Mutations in a minibinder against a long-chain-fatty-acid--CoA ligase

Target sequence: MTADGYTKIVDRKKDMILVSGFNVYPNEIEEVIASHPGVLECAVIGVDDAKSGEAVKAFIVRKDQNLAAEDVIKFCGTQLTAYKVPKQIEFRTGLPKTNVGKILRRELRDEKKAAAA

Starting binder sequence: SEKAAVLEALIRFNLEGDPLILLEMLEEARRRGFDERYISILERIIELGREGRLTNLIFMIYLYYVARQ

The target was a long-chain-fatty-acid--CoA ligase from an Ectothiorhodospiraceae bacterium, possibly a single domain of it. The site took in the target's strand and loop residues from Val19 to Tyr25, a helix and loop stretch from Gly77 to Lys84, and Lys51 on a separate loop. The 69-residue starting binder surrounded target Phe22 with Phe13, Pro19, Leu22, Ile46 and Arg50, while its Asp18 formed a salt bridge with target Lys51.

All structures and binding outcomes here were predicted by a model, and none was measured experimentally. Each design was made from the template, meaning the best sequence up to that point.

1. R50H with L54Q reduced predicted binding. In the template, Arg50 on helix 3 lay against target Phe22, and loop residue Leu54 against target Tyr83, with backbone hydrogen bonds to target Asn23 and Lys84 respectively. The mutant could not be placed reliably on the target. Poorer cover of the two aromatic rings is a possible cause.

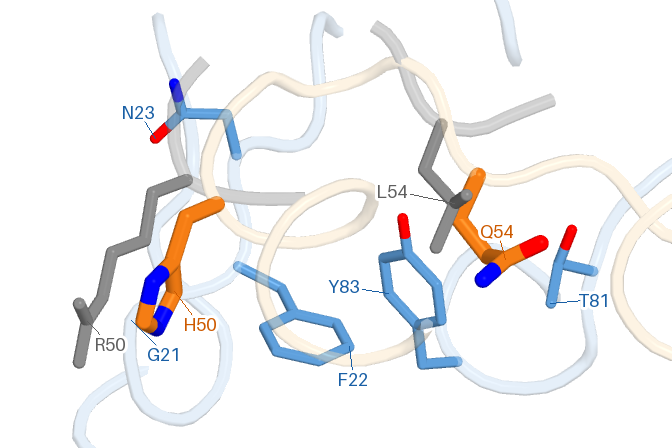
R50H and L54Q near target Phe22, Asn23 and Tyr83, with old side chains in gray, new ones in orange and target residues in blue. In every panel, a dashed line is a polar contact in that particular model; the discussion ignores those that don't recur across predictions.

2. L23Y with L57R was favored by the calculation, and both mutations entered the template. On binder helix 2, Leu23 had only grazed target Ser20, whereas Tyr23 hydrogen-bonded to its backbone and packed against target Phe22. Binder position 57 made no lasting contact before or after. Tyrosine's combination of ring and hydroxyl probably explains the gain, although it was not tested alone.

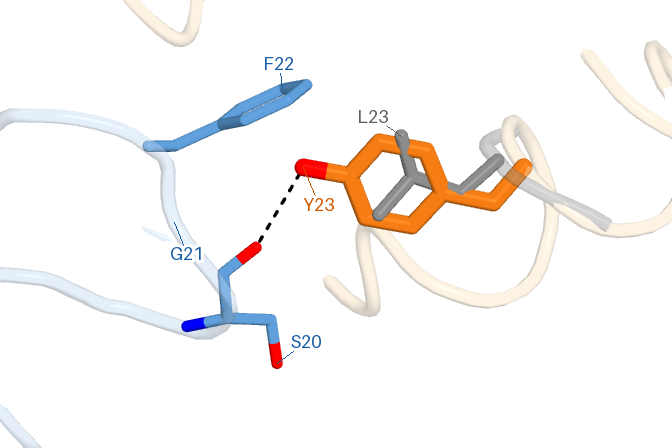
L23Y beside target Ser20, Gly21 and Phe22.

3. With I46M, the modelled interface deteriorated. Methionine on binder helix 3 still touched target Phe22, as isoleucine had, but binder Arg50 lost its packing on that ring. The stiffer, branched isoleucine may have organized this cluster better.

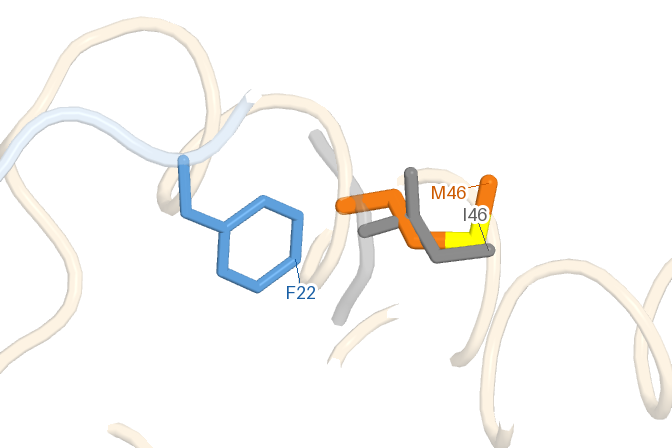
I46M beside target Phe22.

4. Y23Q with G49L was strongly disfavored by the calculation. No dependable bound structure emerged. Glutamine removed the binder ring that had met target Phe22, and leucine added bulk where Gly49 of helix 3 had formed a main-chain hydrogen bond with the backbone of target Asn23. Either change could have been responsible.

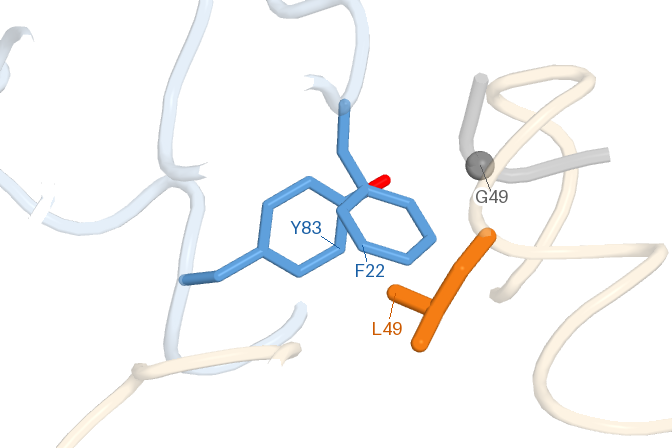
G49L near target Phe22 and Tyr83.

5. G17M was expected to reduce affinity sharply. The binder's loop glycine had been at the fringe of target Ala82 and Tyr83. Methionine packed against target Ala82 and Val85, but binder Leu54 lost its packing on target Tyr83. The added bulk may have distorted the loop or shifted the binder.

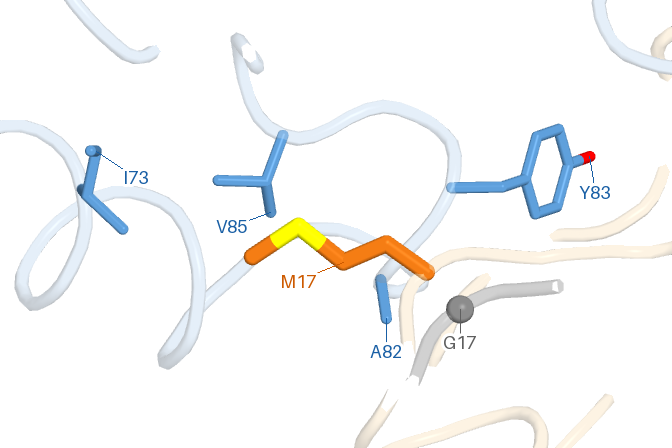
G17M among target Ile73, Ala82, Tyr83 and Val85.

6. L54V with N56D lowered predicted binding. Binder Val54 retained leucine's contacts with target Tyr83 and Lys84, and Asp56 on helix 4 kept the backbone hydrogen bond to target Thr81 while adding another. Binder Glu51 also gained a backbone hydrogen bond to target Tyr25, but binder Arg50 came off target Phe22. The polar gains apparently did not make up for the lost packing.

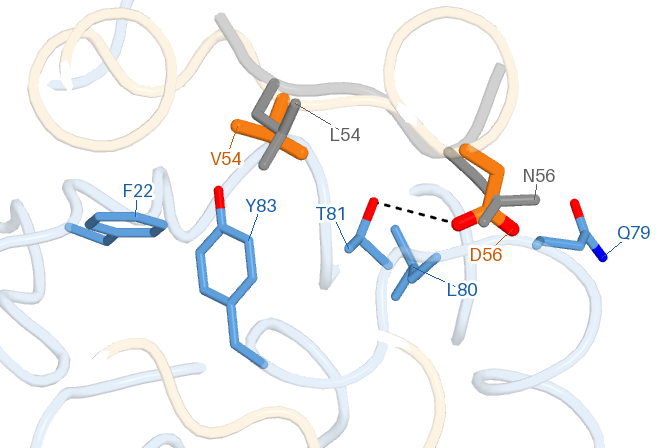
L54V and N56D near target Phe22, Thr81 and Tyr83.

7. G49I with N56Q greatly reduced predicted binding. The template's Gly49 and Asn56 had made backbone hydrogen bonds to target Asn23 and Thr81 respectively, whereas the mutant's placement was uncertain. As in design 4, a bulky residue at binder position 49 may have kept the backbones apart, though neither design isolated that change.

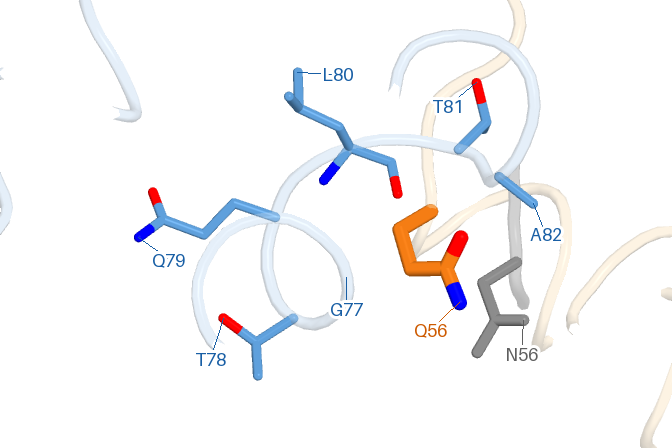
N56Q beside the target stretch from Gly77 to Ala82.

8. F13L with E51N was disfavored by the calculation. Phe13 on binder helix 1 had reached target Phe22, Thr81 and Tyr83, while leucine merely brushed target Ala82. Binder position 51 stayed marginal, and binder Asp18 gained a hydrogen bond to target Ser20. Losing the large aromatic side chain seems the likelier cause.

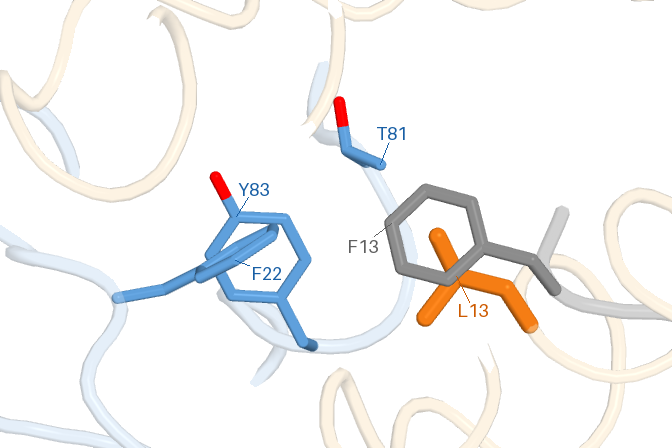
F13L near target Phe22, Thr81 and Tyr83.

9. M25R with D35A left predicted binding essentially unchanged, and neither was kept. These binder positions, on helix 2 and in a loop, had no persistent target contact in either form. New packing between binder Leu20 and target Lys51 brought no evident benefit.

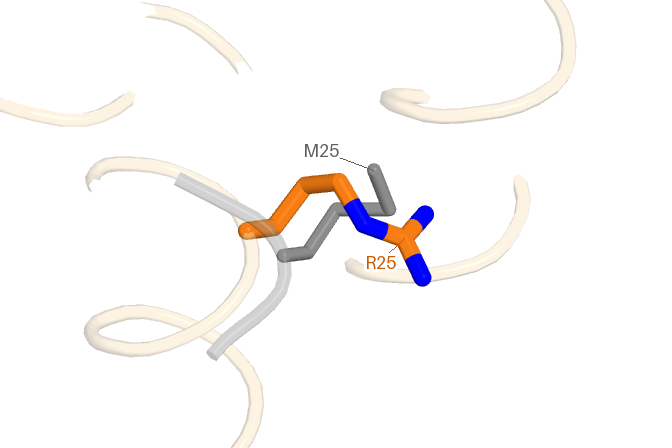
M25R, with no target residue close enough to be drawn.

10. With I46Y and G52S, the modelled interface deteriorated severely. Binder Tyr46 still met target Phe22. In the binder loop, Ser52 turned glycine's faint contacts with target Asn23 and Tyr25 into packing and hydrogen-bonded to the Asn23 backbone. However, binder Tyr23 lost its hold on target Ser20 and Phe22, and the backbone bond of binder Leu54 moved from target Lys84 to Thr81. Together, these changes suggest that extra bulk displaced the binder.

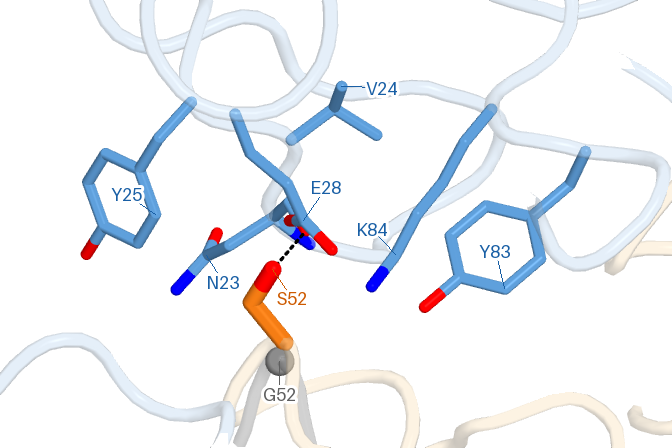
G52S near target Asn23, Tyr25, Tyr83 and Lys84.

11. N56L improved predicted binding and was carried into the template. On binder helix 4, leucine traded a backbone hydrogen bond to target Thr81 for packing across target Gln79, Leu80 and Thr81. Nonpolar contact appeared to suit this patch, even though binder Phe13 stopped packing on target Thr81.

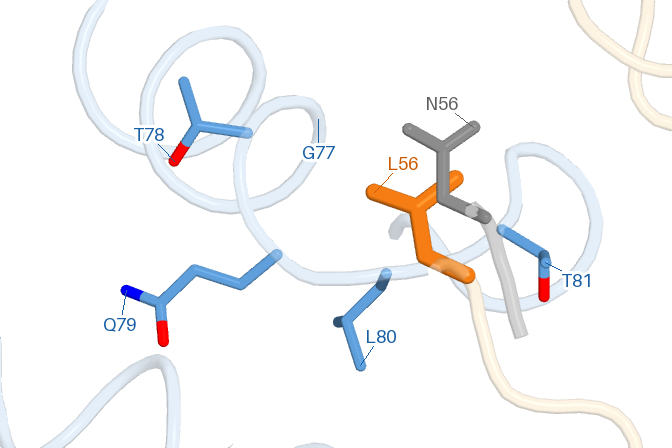
N56L beside target Gln79, Leu80 and Thr81.

12. P19Y was heavily disfavored by the calculation. At the start of binder helix 2, Pro19 had nestled against target Val19, Ser20 and Phe22. With tyrosine there, the model found no convincing complex. The larger ring probably did not fit, and proline's rigidity may also have mattered.

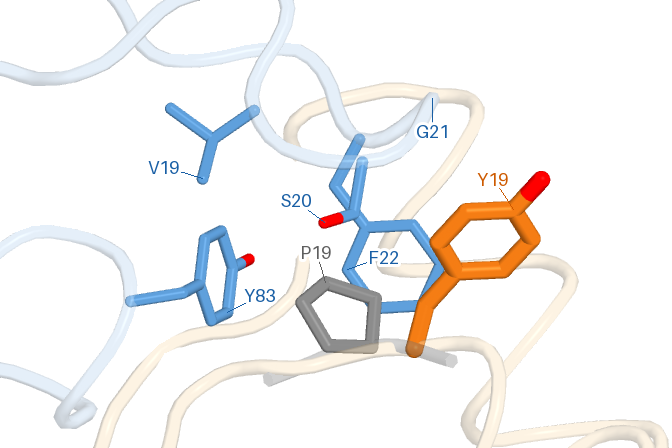
P19Y near target Val19, Ser20, Phe22 and Tyr83.

13. L54D caused a large drop in predicted binding. Binder Asp54 kept leucine's backbone hydrogen bond to target Lys84 and added a salt bridge to it, hydrogen bonds to target Thr81 and Tyr83, and packing on Tyr83. Binder Phe13 also regained target Thr81. These contacts do not explain the result, although stripping water from a carboxylate may have cost more than they returned.

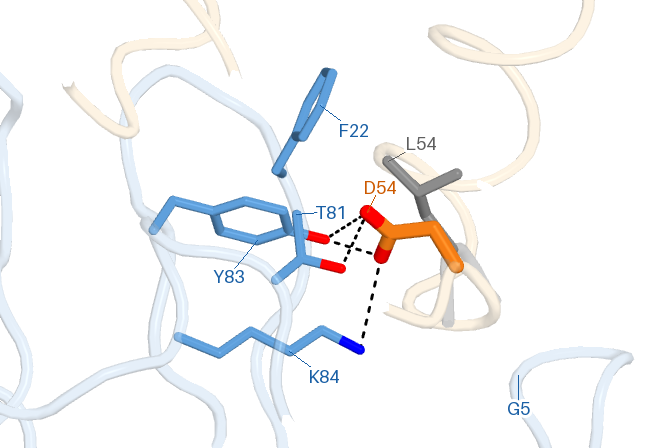
L54D among target Thr81, Tyr83 and Lys84.

14. L22F with I45V was expected to reduce affinity greatly. Binder position 22 on helix 2 still packed against target Phe22, and position 45 on helix 3 still only skimmed it. Binder Leu54 gained a backbone hydrogen bond to target Thr81. The contacts offer no clear cause, but disturbed packing between the binder's helices is possible.

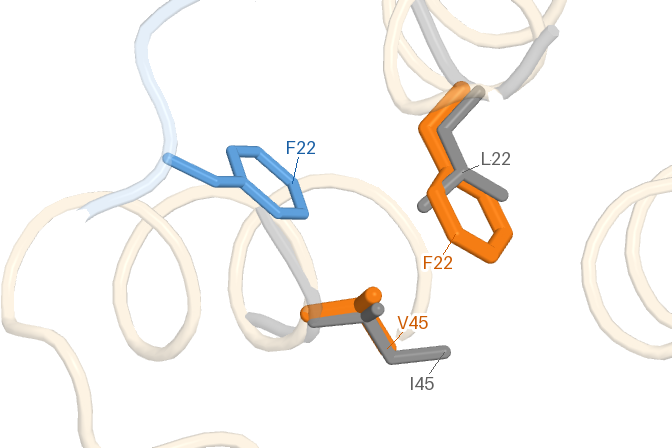
L22F and I45V beside target Phe22.

15. L15R with L20N was expected to enhance affinity, and this design became the template. Binder position 15 on helix 1 remained at the edge of target Ala82, while Asn20 on helix 2 touched target Ser20 less than leucine had. No new contact accounts for the gain. Polar side chains may simply have suited these rim positions.

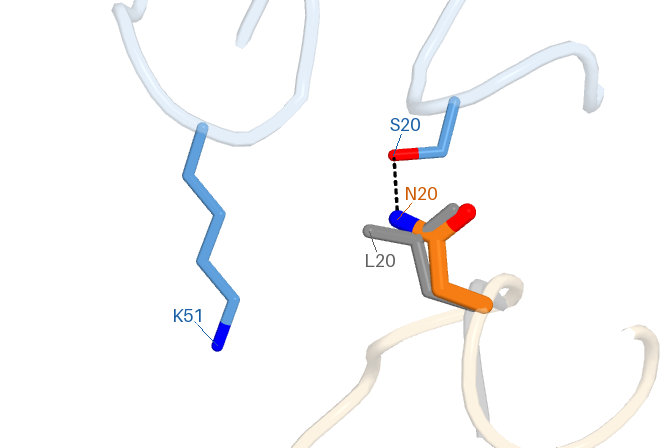
L20N near target Ser20 and Lys51.

16. After E51R, predicted binding was about the same, so the template stood. Glu51 on binder helix 3 had by then formed a backbone hydrogen bond to target Tyr25, whereas arginine made only glancing contact with target Asn23 and Tyr25. Neither that bond nor the charge appeared important.

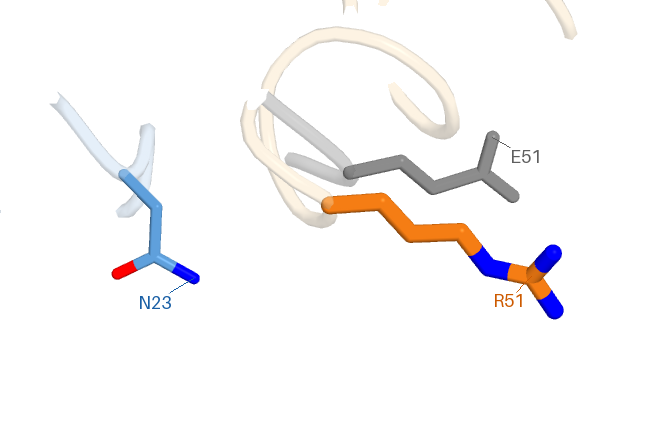
E51R beside target Asn23.

17. E51T made little difference to predicted binding and was not retained. Threonine likewise gave up the bond to target Tyr25 and only brushed that residue and target Asn23, again suggesting a tolerant position.

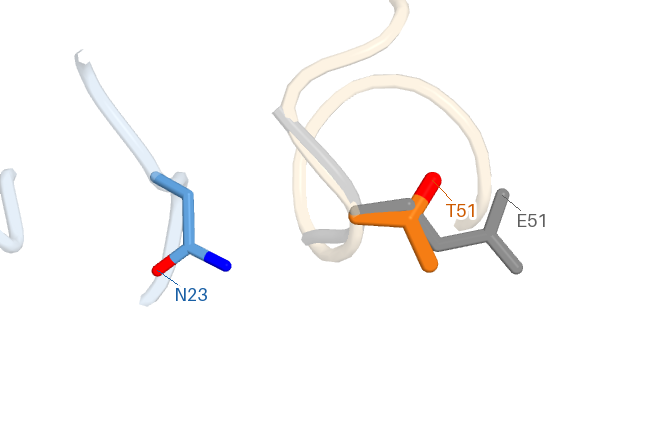
E51T beside target Asn23.

The best overall was design 15, which carried L15R, L20N, L23Y, N56L and L57R. Its predicted binding was greatly improved over the start, and its interface was modelled with confidence.

Final binder sequence: SEKAAVLEALIRFNREGDPNILYEMLEEARRRGFDERYISILERIIELGREGRLTLRIFMIYLYYVARQ

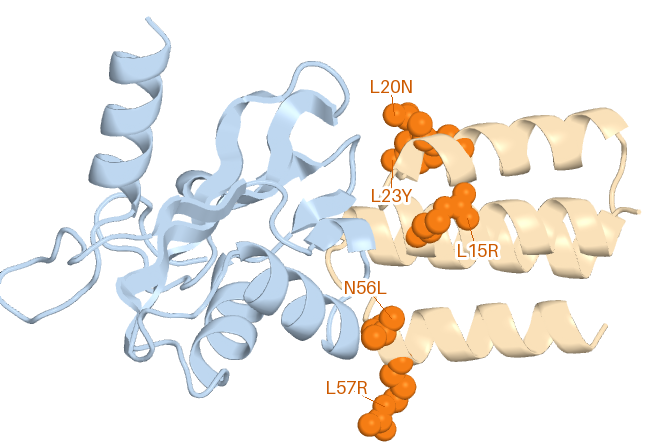
The final complex, with the target in pale blue, the binder in pale orange and side chains that differ from the start as orange spheres.

The predictions favored a close-fitting, largely nonpolar pocket around target Phe22, built from the binder's aromatic Phe13 and Tyr23, compact Pro19, aliphatic Leu22 and Ile46, and long Arg50. The binder's Tyr23 also reached the backbone of target Ser20, and its acidic Asp18, never varied, paired with target Lys51. Leucines were preferred at binder positions 54 and 56, against target Tyr83 and the Gln79 to Thr81 stretch. At the binder's rim, polar residues at 15 and 20 were favored as a pair, and position 51 tolerated substitution.

The calculations argued against methionine at binder positions 17 and 46, tyrosine at 19 and aspartate at 54. Paired mutations also suggested keeping glycine at 49 and 52 and avoiding aromatic rings at 22 and 46. Extra hydrogen bonds and salt bridges did not reliably improve predicted binding, and are best avoided where they cost packing around target Phe22.